# A nanobody against a DUF4116 domain

The target is a DUF4116 domain-containing protein from *Dialister micraerophilus*.

Target sequence: MNELEREENQRIMPNYNEMTKEEALNAVNQYAGAYDQLPKYLKEDKDIALKTVEVDPWKIENMSEQLRNNKKIVMAAVSREGETYKFVGNELKNNQEVINQALQNDSDVKSLLTQEQKKKIPIKIEQQSRGRERILKEKED

Starting nanobody, numbered sequentially along the chain: EVQLVESGGGLVQAGGSLRLSCVASGINAGLFFMAWYRQPPGNERDWVATIRLDGTNYADSVKGRFTVSRDNAKNTLYLQMNSLEPEDTATYYCWDFFRNIWGQGTLVTVSS

Here is the predicted structure of the unmutated complex.
């Protein structure tokens, strides 16, 4: 219903399809949610997607599979919000650098991993995850 | 959260002028892609004017008579309406494109 209403408004308003990359970058830099309203060709632009994730890492969920398999975009997301690992595309889901970066940000990412992936966690990261988890629990008390 | 509220509507004689305002609350980063629409009584909502990063556009029926502008320091969108005609009678709405939100509208009645 909201999508149909938006399509009708775009059809009435001339020149919607003439949105520039500069306008889109400006919009997502100020409001990451603007990404959802971009024309399709701009939604696939890697620079716009990267800027969007830099403003709000959780927007990676709304991106295409191709963008969720882009290592630069994925690393930008998981380095700031490790839990966004759950939206990483299949081609990067087993990438050890991605997994390690997500775990360094958020030890709870371990619950998103398979047993085979857990076996590959470096001992150094495993020890850091336990320490960080203890600190967070103490702050919540 | 973010709300748009129009004001400035009323009854005006043909040939007169009105200035409509659309105040956005809850926005910190300003208004980038905004539009005015109008719904004449018993009719569908029609596009009136758009203001974007690169400029403004107007429906042919209002060109030269209406001017859209914004003041991002006040989070306010304006529509200056001059040389009003009875056919301009409608409820006027502002629309934030990127947030996909509408105001509740303000009624403009242009009498003969």

Every structure and binding effect described here is calculated, with none measured in an experiment.

## The CDR loops along the target's helices

The first variant carries F97G in the nanobody's CDR3 and is predicted to bind far more weakly than the starting design, the initial baseline. F97 rests against the target's Q10, Y16 and Q37, whereas the glycine variant finds no reliable binding position. Glycine removes the side chain and loosens the backbone, and either change could unsettle the loop.

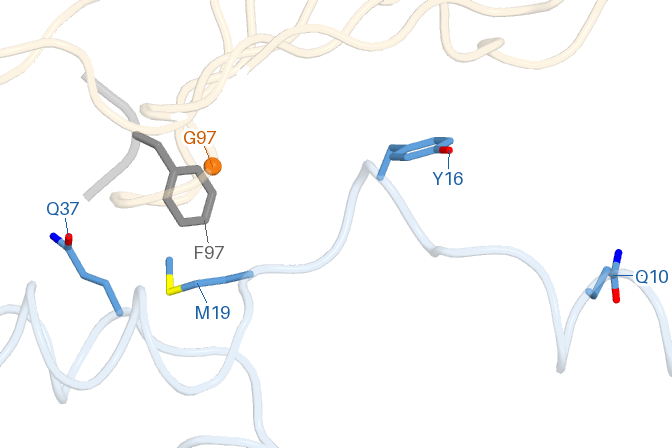
F97G near target residues Q10, Y16, M19 and Q37, with the old side chain in gray, the new one in orange and the target's residues in blue. The close-ups each come from a single predicted structure, whose polar contacts are dashed; the text follows the consensus of the predictions, so the two can differ.

With A29H in CDR1, predicted affinity is essentially unchanged. Histidine, like alanine, only grazes the target's Q30. Hydrogen bonds appear elsewhere, from binder N57 to target N15 and from the backbone of binder F97 to target Q37, but bring no clear benefit, and the baseline stands.

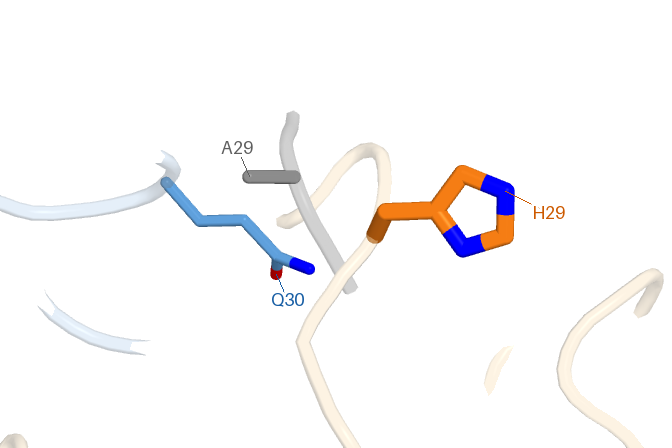
A29H beside target Q30.

R52P/F98R gives a much poorer predicted binder, with no dependable pose. In the baseline, R52 of CDR2 forms a salt bridge with target E23 and a hydrogen bond to the backbone of target N15, while F98 of CDR3 lies against target M19, A27 and A34. Proline can make neither polar interaction, and arginine brings charge to a nonpolar patch, so either swap could be responsible.

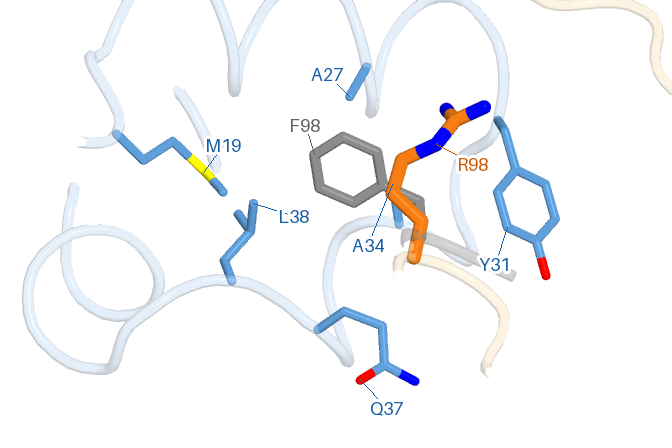
F98R laid onto the baseline pose, among target M19, A27, Y31, A34, Q37 and L38.

A29T/F97L is predicted to bind more tightly and becomes the baseline. Threonine settles against target Q30, which alanine hardly reaches. Leucine keeps the contact with target Y16 but gives up Q10 and Q37, so position 97 evidently need not be aromatic. In CDR2, R52 trades its bond to the target's N15 backbone for a salt bridge with E18, and N57 touches and hydrogen-bonds to target N15. The gain cannot be assigned to either swap alone.

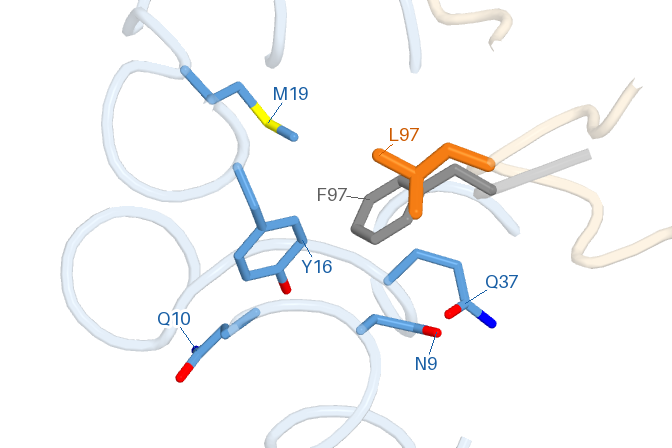
F97L near target N9, Q10, Y16, M19 and Q37.

## The patch around target M13 and M19

The CDR1 swap F33Y lowers predicted affinity sharply. F33 sits against the target's M13 and M19, and with tyrosine the complex no longer takes a well-defined shape. The only addition is a hydroxyl, which suggests that this methionine-lined site lacks the room or a hydrogen-bond partner for it.

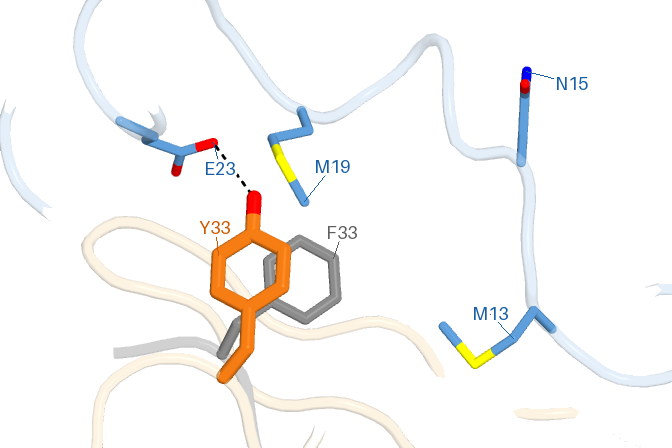
F33Y with target M13, N15, M19 and E23.

The variant F98G/R99M is predicted to bind far worse and cannot be placed reliably on the target. In the baseline, F98 covers target M19, A27, A34 and L38, and its neighbor R99 leans on target Y31. Stripping the ring from such a hydrophobic patch is a plausible cause, though the effect of methionine is not separable.

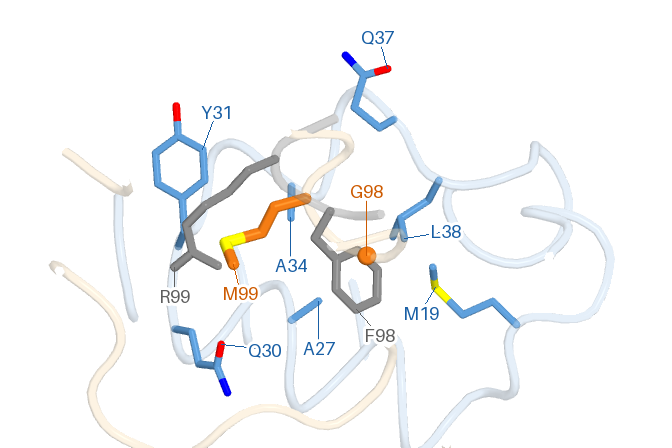
F98G/R99M near target M19, A27, Q30, Y31, A34, Q37 and L38.

For F33L/L97Q, predicted affinity is much lower, and no convincing pose emerges. Leucine offers less surface than F33 to the target's M13 and M19, while glutamine puts a polar amide where L97 meets target Y16. Both swaps may erode the nonpolar center of the interface.

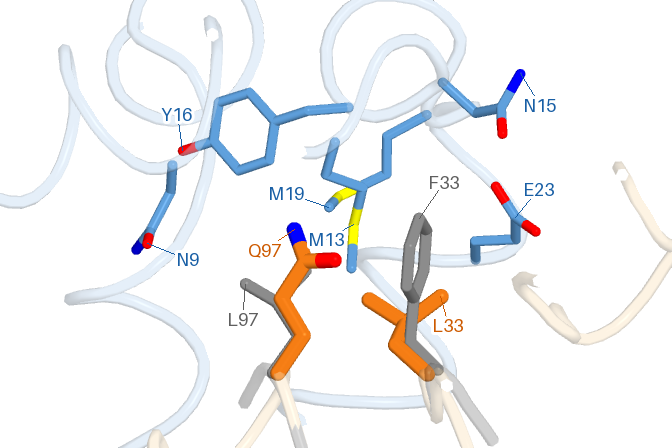
F33L/L97Q laid onto the baseline pose, near target N9, M13, N15, Y16, M19 and E23.

## Binder positions 52 and 98

R52K/L97M is predicted to bind far more weakly, leaving the nanobody's position uncertain. The baseline's R52 lies along target E18 and E23, forms salt bridges with both and hydrogen-bonds to the E18 backbone. Lysine keeps the charge but lacks the broad guanidinium group that can serve several partners at once. Methionine is also more flexible than the leucine it replaces against target Y16, and may share the blame.

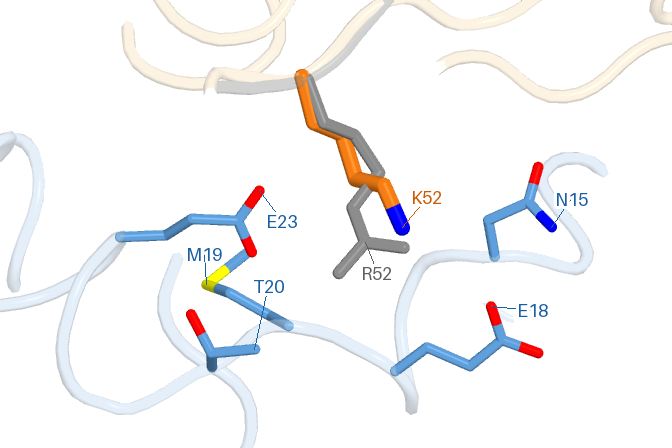
R52K laid onto the baseline pose, beside target N15, E18, M19, T20 and E23.

R52K/F98L is predicted to bind about as well as the baseline, which stays in place. The pose, however, is different. K52 leaves the glutamates and hydrogen-bonds to the backbone of target Q10 and M13. L98 meets target P14, Y16, A27, Q30 and Y31, retaining only A27 from the phenylalanine's patch. The even result therefore does not show that these residues are interchangeable in the original arrangement.

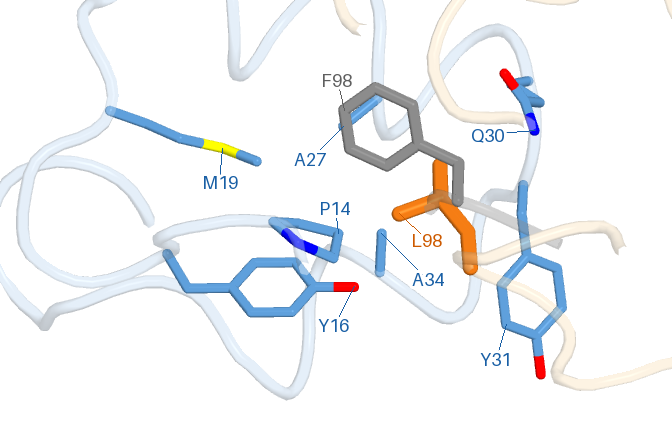
F98L with target P14, Y16, M19, A27, Q30, Y31 and A34.

F98I on its own makes a far poorer predicted binder, without a settled pose. Isoleucine is hydrophobic, but it is shorter than phenylalanine and branches next to the backbone. Spanning the target's M19, A27, A34 and L38 in the baseline pose appears to require the reach and flat shape of the ring.

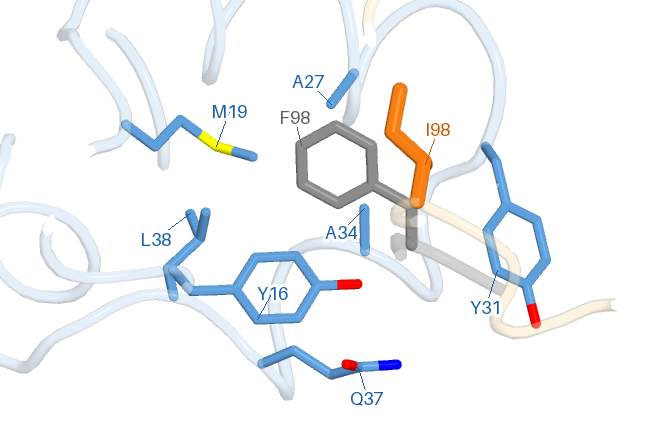
F98I among target Y16, M19, A27, Y31, A34, Q37 and L38.

Predicted affinity is far lower with R52L, and the model finds no trustworthy complex. Leucine cannot replace the arginine's salt bridges to target E18 and E23 or its hydrogen bond to the E18 backbone. This single swap suggests that those polar links help hold the nanobody in position.

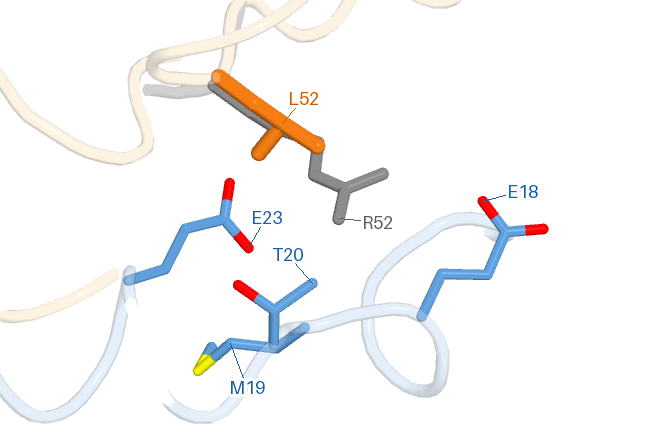
R52L laid onto the baseline pose, beside target E18, M19, T20 and E23.

## The rim, from target Q37 to the acidic patch

With N100V in CDR3, the nanobody is predicted to bind better, and this variant becomes the baseline. Both asparagine and valine touch target Q37, and binder F32 gains a contact with target N26. Valine may be easier to shield from water or may steady the loop, but the contacts alone do not explain the gain.

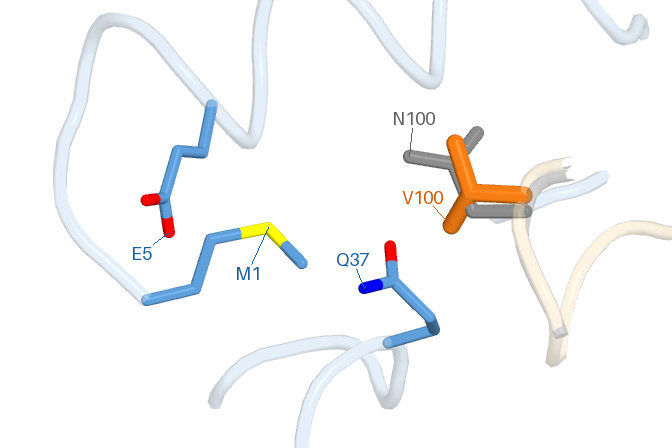
N100V with target M1, E5 and Q37.

F33Y/L53R is predicted to bind much worse and yields no reliable pose. F33 now touches target E23 as well as M13 and M19, while L53 of CDR2 rests on target E22 and E23 and hydrogen-bonds to E23 through its backbone. Arginine might seem suited to those glutamates, but F33Y is already costly alone, so little can be concluded about L53R.

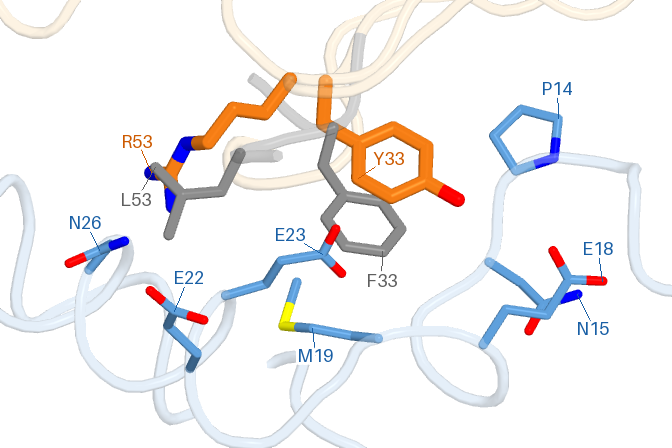
F33Y/L53R near target P14, N15, E18, M19, E22, E23 and N26.

The pair N28K/R52V leaves predicted affinity far lower, with the binding position unresolved. N28 in CDR1 has no lasting contact with the target, whereas R52 links target E18 and E23. Valine is short and uncharged, so the loss of those links is the likelier cause, in line with R52L.

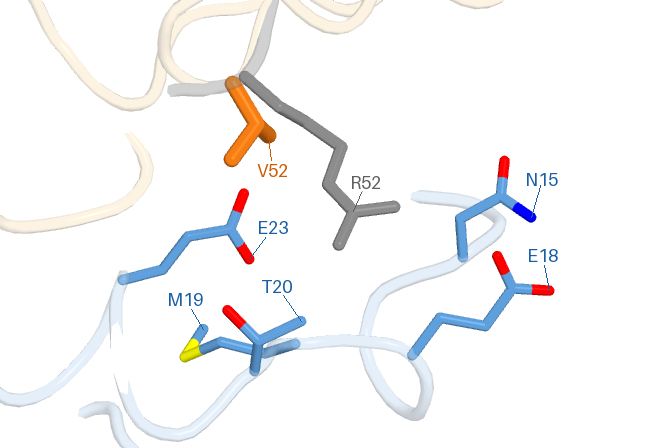
R52V laid onto the baseline pose, beside target N15, E18, M19, T20 and E23.

## Around target A27, Y31 and N15

F32M/F33L, in CDR1, is predicted to bind more weakly. F32 lies across target E23, N26 and A27, while methionine shifts to A27 and Q30. L33 keeps target M13 but loses M19 and E23. In CDR2, R52 also loses its salt bridge and hydrogen bond to target E18, and L53 parts from target E22. Together, the two rings seem to support the neighboring loop as well as cover the target.

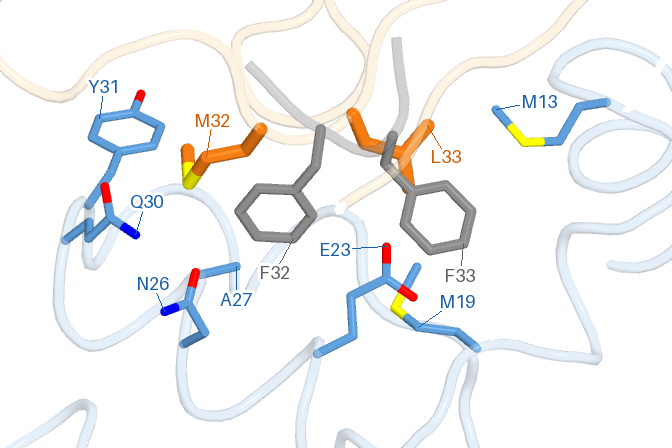
F32M/F33L with target M13, M19, E23, N26, A27, Q30 and Y31.

R99E is a far poorer predicted binder, and no clear pose is found. R99 lies against target Y31, a ring that can accommodate arginine's long, flat-ended side chain. Glutamate is shorter and negatively charged, probably a poor match both for that ring and for a target rich in acidic residues.

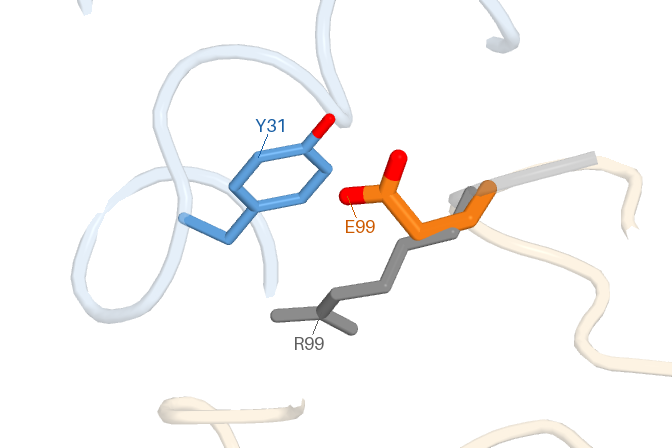
R99E laid onto the baseline pose, beside target Y31.

Predicted affinity is higher with N57S/R99Y, which becomes the baseline. In CDR2, S57 hydrogen-bonds to target N15, which N57 merely touches in the preceding baseline. Y99 keeps the contact with target Y31, now between aromatic residues, so a positive charge appears unnecessary there. Either swap, or both, could supply the gain.

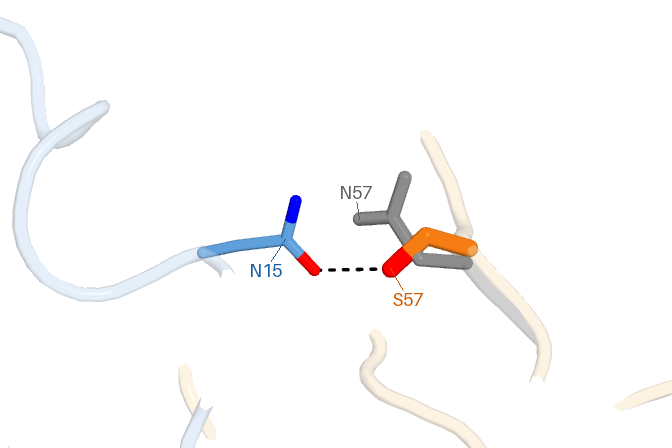
N57S beside target N15.

## What the target wants from a binder

The best design carries A29T/N57S/F97L/R99Y/N100V. It has a confidently modelled interface and is predicted to bind far more tightly than the starting nanobody.

Final sequence: EVQLVESGGGLVQAGGSLRLSCVASGINTGLFFMAWYRQPPGNERDWVATIRLDGTSYADSVKGRFTVSRDNAKNTLYLQMNSLEPEDTATYYCWDLFYVIWGQGTLVTVSS

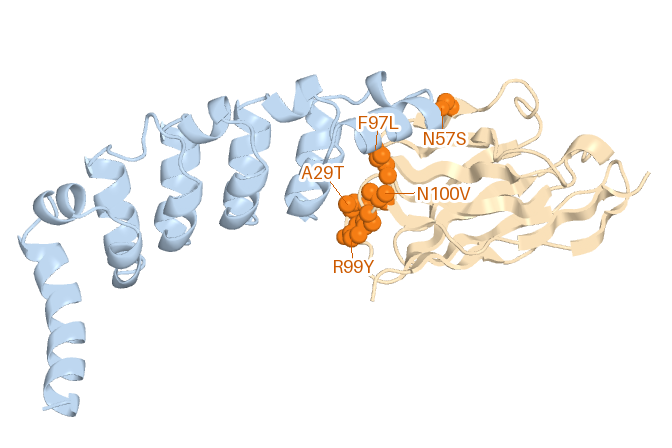
The whole final complex, with the target in pale blue, the binder in pale orange and the side chains that differ from the start as orange spheres.

The predictions favor a hydrophobic center with a charged anchor beside it. Phenylalanine suits binder position 33, against target M13 and M19, and position 98, against target M19, A27 and A34. Arginine at binder position 52 ties together target E18 and E23. Leucine serves at 97 against target M13, Y16 and Q37. Binder W47, T50 and W95, never varied here, add cover over target M13 and P14.

Around this center, the predictions favor valine at binder position 100 by target Q37. The best design also has threonine at 29 and tyrosine at 99 against target Y31, and serine at 57 bonding to target N15, although each of these arrives with a second swap. It retains F32 along the target's E23, N26 and A27.

The predictions argue against tyrosine at 33, glycine at 97, isoleucine at 98, glutamate at 99 and a nonpolar residue at 52. Even conservative swaps at the center call for caution: every variant that replaces F33, R52 or F98 is either predicted to bind worse or only matches the baseline in a different pose.